The target was an XRE family transcriptional regulator from Bacillota, or possibly one domain of it: MYEKLRNIRNEKSITALEMANMLGLKTPAAYYKKETGTIKFSLEEAEKIAKFLGLPIEEIFFKTEVSETATTEG

The starting binder was an antibody Fv: VH: EVQLVESGGGLVQPGGSLRLSCAASGFTFEDYFMSWVRQAPGKGLEWVANIYVGSGNTYYLDSLKGRFTISRDNAKNSLYLQMNSLRAEDTAVYYCARDLPGRPGFLDPWGQGTLVTVSS VL: DIQMTQSPSSLSASVGDRVTITCRASQGIRKRLAWYQQKPGKAPKLLLYAISNLQSGVPSRFSGSGSGTDFTLTISSLQPEDFATYYCQQSRGFRITFGQGTKVEIK

Binder residues carry H: or L: for the heavy or light chain, and unprefixed residues belong to the target. Numbering is sequential along each chain. All structures and binding outcomes here came from computation, not experiment.

The site was largely helical. H:Phe33 and H:Pro104 lay against a patch formed by Ile14, Glu18, Met22 and Phe52, while CDR-H2 hydrogen-bonded to Asn21. Salt bridges joined H:Asp31 to Lys51 and L:Arg32 to Glu18.

## Step 1: H:Gly54 and H:Arg103

The variant combining H:Gly54 to Tyr with H:Arg103 to Gln was predicted to bind far more weakly than the starting design, which remained the current lead. The glycine had grazed Asn21, Met22 and Gly24, while the arginine had rested on Lys12 and hydrogen-bonded to its backbone. No reliable pose emerged, and neither swap could be blamed alone.

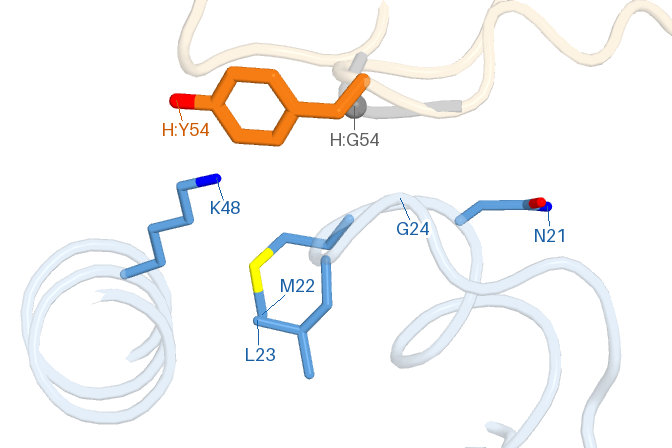
H:Gly54 to Tyr is shown with the old residue gray, the new one orange, and target Asn21, Met22, Gly24 and Lys48 blue. The close-ups each come from a single predicted structure, whose polar contacts are dashed; the description keeps to bonds found in a majority of the models.

## Step 2: H:Val53 and L:Asn53

The binder bearing H:Val53 to Thr and L:Asn53 to Lys outperformed the current lead in the prediction, and both swaps were kept. Valine had packed against Met22, whereas threonine only brushed Asn21 and Met22. The lysine just reached Glu11, where asparagine had made no steady contact. Charge attraction may have helped, but such faint contacts explained little.

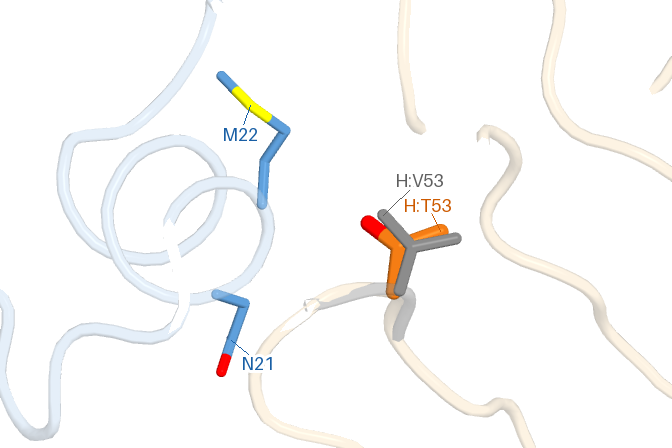
H:Val53 to Thr is shown beside Asn21 and Met22.

## Step 3: H:Pro104

With H:Pro104 swapped to Trp, the binder was expected to bind worse than the current lead. Proline had nestled against Ile14, Glu18 and Phe52, but tryptophan lay on Glu11 and Lys12 instead. H:Phe33 and H:Tyr52 lost their packing on Glu18, and H:Arg103 lost a salt bridge to Glu11. The large ring probably did not fit the proline's niche and shifted the interface.

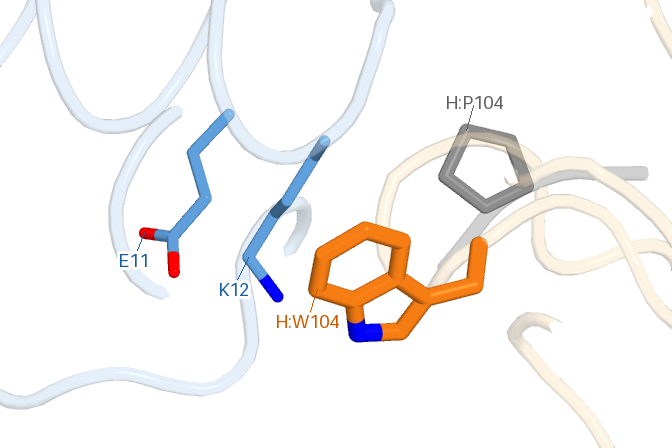
H:Pro104 to Trp is shown near Glu11 and Lys12, with the old binder laid onto the new pose.

## Step 4: H:Phe33 and H:Ser55

Under H:Phe33 to Tyr and H:Ser55 to Asp, predicted binding was far worse than the current lead's. The phenylalanine had touched Glu18, Met22 and Phe52, and the serine had hydrogen-bonded to Asn21. A hydroxyl in a greasy patch or an added charge could each be costly, but without a dependable pose the cause stayed open.

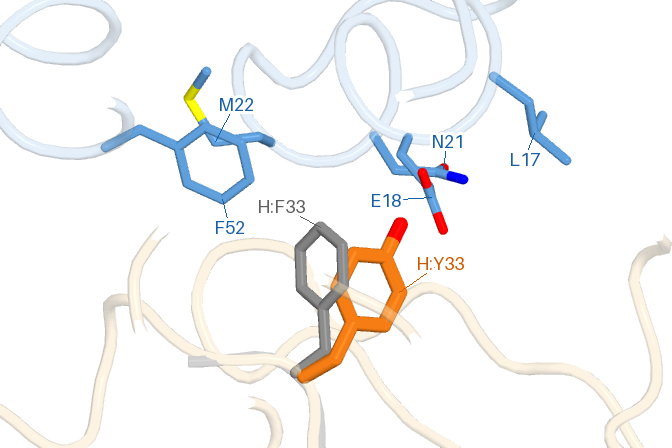
H:Phe33 to Tyr is overlaid on the earlier pose, near Glu18, Met22 and Phe52.

## Step 5: L:Arg32

The L:Arg32 to Gln variant was predicted to bind much more weakly than the current lead. This CDR-L1 arginine had packed against Ser13, hydrogen-bonded to its backbone and formed a salt bridge with Glu18. The variant could not be placed with confidence. Glutamine can donate hydrogen bonds but is shorter and neutral, suggesting that charge, reach or both mattered.

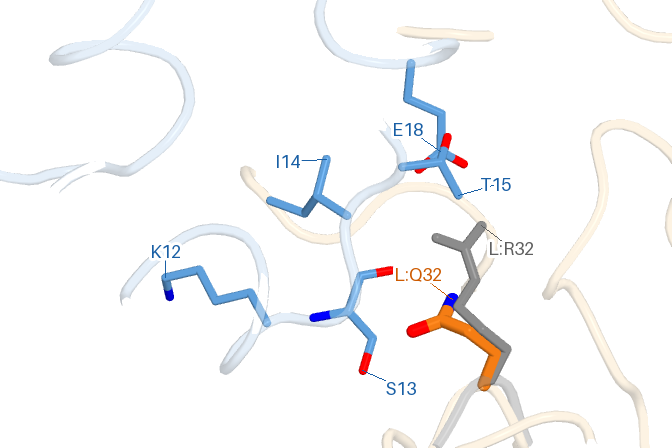
L:Arg32 to Gln is overlaid on the earlier pose, near Ser13 and Glu18.

## Step 6: H:Thr53 and H:Tyr59

The binder bearing H:Thr53 to Val and H:Tyr59 to Arg fell far short of the current lead in modelled binding. Both old residues had made only glancing contacts, threonine with Asn21 and Met22, and tyrosine with Leu17 and Asn21. These did not explain why the pose became uncertain. Valine had been tolerated at the start, which cast suspicion on the arginine without isolating it.

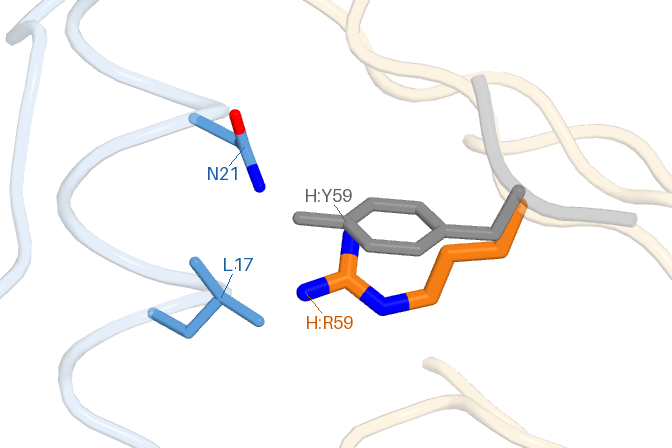
H:Tyr59 to Arg is overlaid on the earlier pose, beside Leu17 and Asn21.

## Step 7: H:Asp31 and H:Asn57

With H:Asp31 to Arg and H:Asn57 to Thr in place, the binder was expected to bind far worse than the current lead. The aspartate had paired with Lys51, and the asparagine had hydrogen-bonded to Asn21. Arginine might repel the lysine, and the shorter threonine might miss its partner, but no trustworthy pose was available to check either idea.

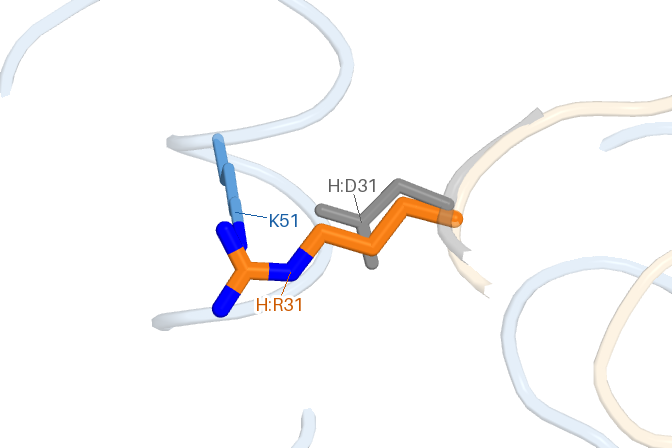
H:Asp31 to Arg is overlaid on the earlier pose, beside Lys51.

## Step 8: H:Gly102 and L:Arg32

Under H:Gly102 to Ile and L:Arg32 to Gln, computed binding was far worse than the current lead's, with no settled pose. The glycine had shared a backbone hydrogen bond with Phe52, and the arginine had held Ser13 and Glu18. Since the light-chain swap alone had caused a large drop in step 5, this revealed little about isoleucine.

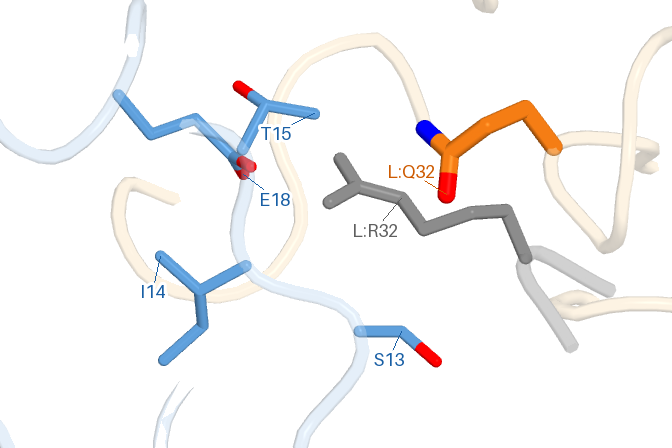
L:Arg32 to Gln is shown with Ser13, Ile14, Thr15 and Glu18.

## Step 9: H:Tyr52 and H:Thr53

The variant with H:Tyr52 to Lys and H:Thr53 to Ile was predicted to bind far more weakly than the current lead. The tyrosine had lain against Glu18 and Asn21, while the threonine had skimmed Asn21 and Met22. No convincing pose was found. Lysine could in principle pair with Glu18, but the lost ring or the bulkier neighbor may have outweighed any attraction.

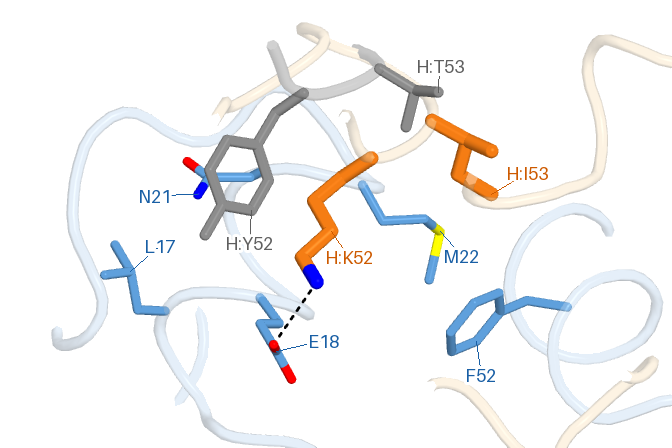
H:Tyr52 to Lys and H:Thr53 to Ile are shown near Glu18, Asn21 and Met22.

## Step 10: H:Tyr52 and H:Gly102

The binder bearing H:Tyr52 to Phe and H:Gly102 to Leu underperformed the current lead in the prediction. Phenylalanine preserved the packing on Glu18 and Asn21. Leucine touched the target's Leu53 and Gly54 but lacked glycine's backbone bond to Phe52. Elsewhere, L:Arg32 gained contact with Thr15, and H:Asp99 came close to the similarly charged Glu18. The lost bond and this repulsion may have cost more than the new packing returned.

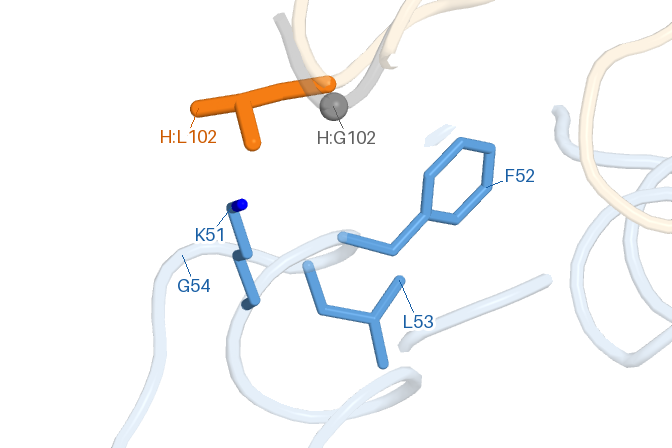
H:Gly102 to Leu is shown with target Phe52, Leu53 and Gly54.

## Step 11: H:Gly54 and H:Pro104

With H:Gly54 to Arg and H:Pro104 to Arg in place, the binder was expected to bind far worse than the current lead. The glycine had only skirted the target, whereas the proline had fitted against Ile14, Glu18 and Phe52. A long, charged side chain might suit that partly hydrophobic niche poorly, though the paired swaps and an unreliable pose prevented a firm conclusion.

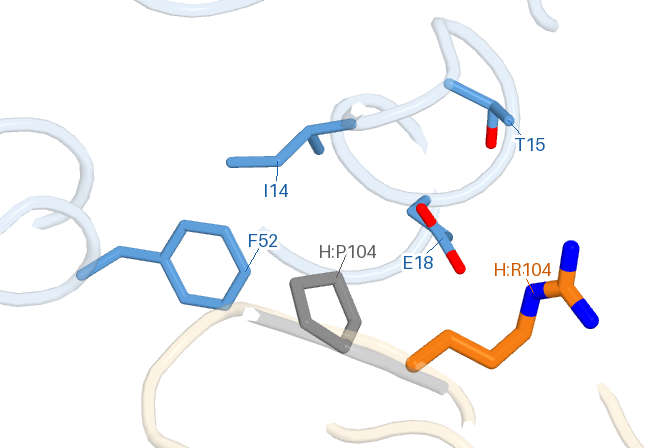
H:Pro104 to Arg is overlaid on the earlier pose, near Ile14, Glu18 and Phe52.

## Step 12: H:Pro101 and L:Arg92

Under H:Pro101 to Lys and L:Arg92 to Asn, predicted binding was better, and this variant became the current lead. Neither old residue had touched the target consistently, nor did the asparagine, but the lysine reached the target's Gly54.

Other contacts shifted too. H:Glu30 took over the Lys51 salt bridge from H:Asp31, H:Tyr52 gained packing on Met22, and H:Thr53 met Phe52. H:Phe33 left Glu18, and H:Ser55 lost its backbone bond to Asn21. The gain may have reflected this resettling, and neither swap could claim it alone.

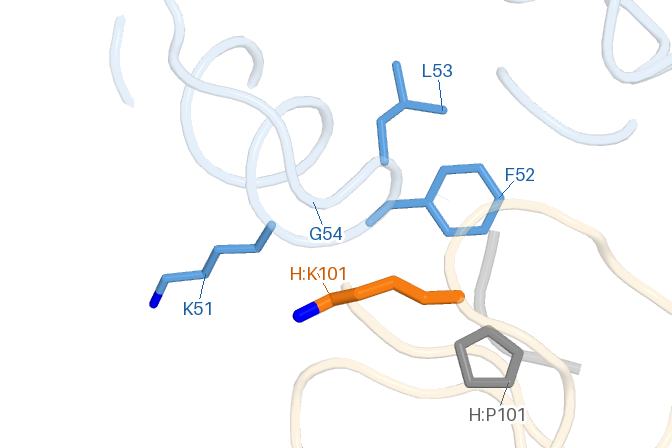
H:Pro101 to Lys is shown with target Lys51, Phe52, Leu53 and Gly54.

## Step 13: H:Thr53 and H:Gly102

The variant with H:Thr53 to Phe and H:Gly102 to Ile was predicted to bind much more weakly than the current lead. Both old residues had engaged Phe52, threonine by packing and glycine through its backbone. Enlarging both may have crowded that spot, although the complex was too uncertain to show it.

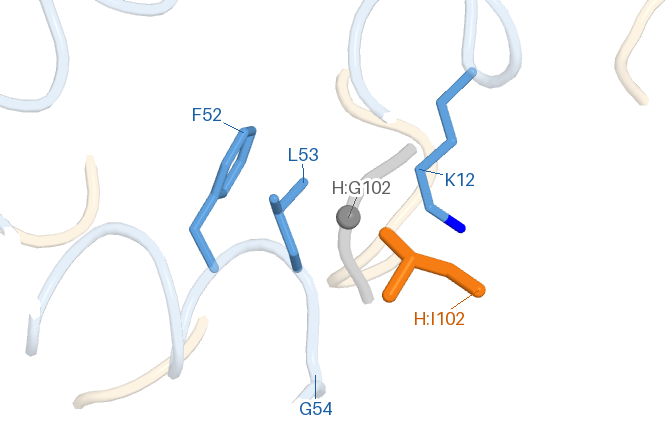
H:Gly102 to Ile is shown with target Lys12, Phe52, Leu53 and Gly54.

## Step 14: H:Phe33 and L:Lys53

The binder bearing H:Phe33 to Tyr and L:Lys53 to Tyr greatly underperformed the current lead in modelled binding. H:Tyr33 kept contact with Phe52 but lost Met22, and L:Tyr53 traded a salt bridge to Glu11 for a hydrogen bond. Met22 also lost its packing with H:Tyr52 and its backbone bond with H:Ser55, while H:Thr53 left Phe52. Both a disturbed hydrophobic patch and the missing charge were plausible causes.

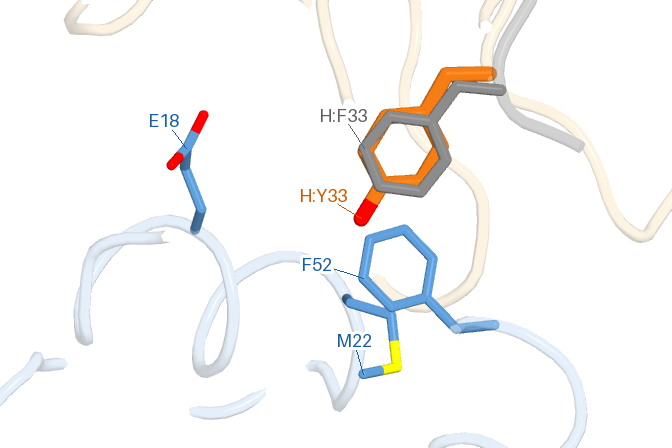
H:Phe33 to Tyr is shown with Glu18, Met22 and Phe52.

## Step 15: H:Gly102

With H:Gly102 swapped to Tyr, the binder was expected to bind far worse than the current lead. The ring covered the target's Phe52, Leu53 and Gly54, but the backbone bond to Phe52 disappeared. So did the contacts that H:Glu30, H:Tyr52 and H:Thr53 had gained in step 12, although H:Phe33 returned to Glu18 and H:Ser55 regained bonds to Asn21. Glycine probably allowed a close backbone approach that extra packing could not replace.

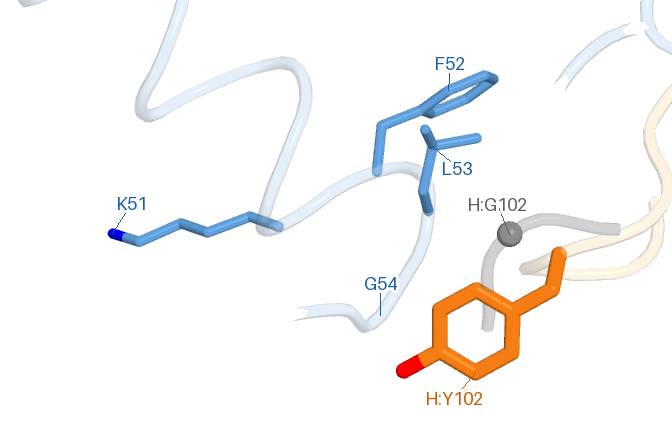
H:Gly102 to Tyr is shown with target Lys51, Phe52, Leu53 and Gly54.

## Step 16: H:Gly54

Under H:Gly54 to Tyr, predicted binding was better than the current lead's, and the swap was kept. Glycine had scarcely reached Met22 and Lys48. Tyrosine packed against both and against Phe52, and hydrogen-bonded to the backbones of Lys48 and Phe52. H:Thr53 moved from Phe52 to Met22, and H:Lys101 bonded to the Lys51 backbone, while the H:Glu30 salt bridge and H:Tyr59 packing on Asn21 were lost.

Tyrosine seemed to suit this spot by offering both a ring for nonpolar surface and a hydroxyl for exposed backbone. The same swap had fared poorly in step 1, perhaps because H:Arg103 to Gln accompanied it, or because it needed the swaps adopted since.

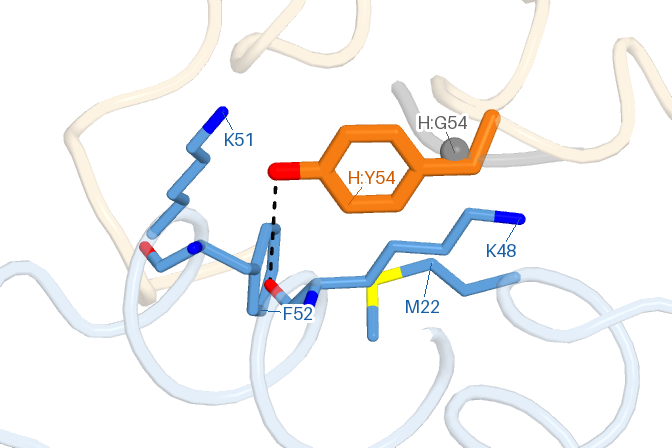
H:Gly54 to Tyr is shown with Met22, Lys48, Lys51 and Phe52.

## What the predictions favored

The step 16 design was the best overall, with a confidently modelled interface and far better predicted binding than the start. It carried H:Val53 to Thr, H:Gly54 to Tyr, H:Pro101 to Lys, L:Asn53 to Lys and L:Arg92 to Asn.

Its sequence was: VH: EVQLVESGGGLVQPGGSLRLSCAASGFTFEDYFMSWVRQAPGKGLEWVANIYTYSGNTYYLDSLKGRFTISRDNAKNSLYLQMNSLRAEDTAVYYCARDLKGRPGFLDPWGQGTLVTVSS VL: DIQMTQSPSSLSASVGDRVTITCRASQGIRKRLAWYQQKPGKAPKLLLYAISKLQSGVPSRFSGSGSGTDFTLTISSLQPEDFATYYCQQSNGFRITFGQGTKVEIK

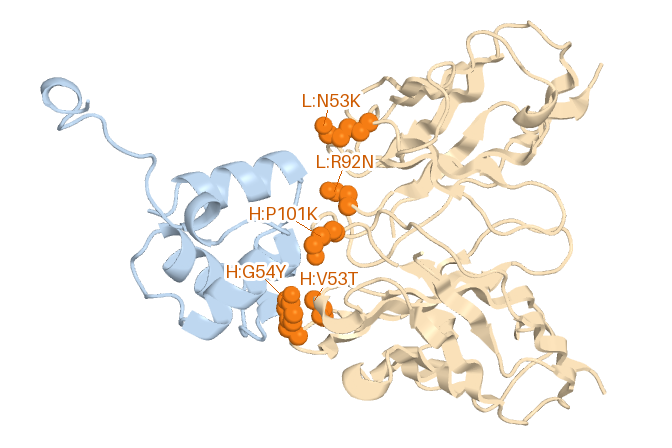
The final complex is shown with the target pale blue, the binder pale orange, and side chains differing from the start as orange spheres.

The predictions favored covering Met22 and Phe52 with aromatic rings, supplied by H:Phe33, H:Tyr52 and H:Tyr54, the last being the only gain traced to a single swap. In CDR-H3 they favored compact residues at two positions: H:Gly102 for its backbone bond to Phe52, and H:Pro104 for its fit against Ile14, Glu18 and Phe52.

Around this core, the preferred design met the target's acids with positive charges, above all L:Arg32 at Glu18, along with H:Arg103 and L:Lys53 at Glu11. The polar H:Ser55, H:Asn57 and H:Tyr59 hydrogen-bonded to Asn21, while H:Asp31 and H:Lys101 engaged Lys51.

The clearest things to avoid were bulk at H:102 or H:104 and the loss of L:Arg32. Tyrosine at H:33, large residues at H:53 and positive charges at H:31, H:52, H:54 or H:59 also accompanied weaker predicted binding, but only in paired swaps, so those warnings were less certain.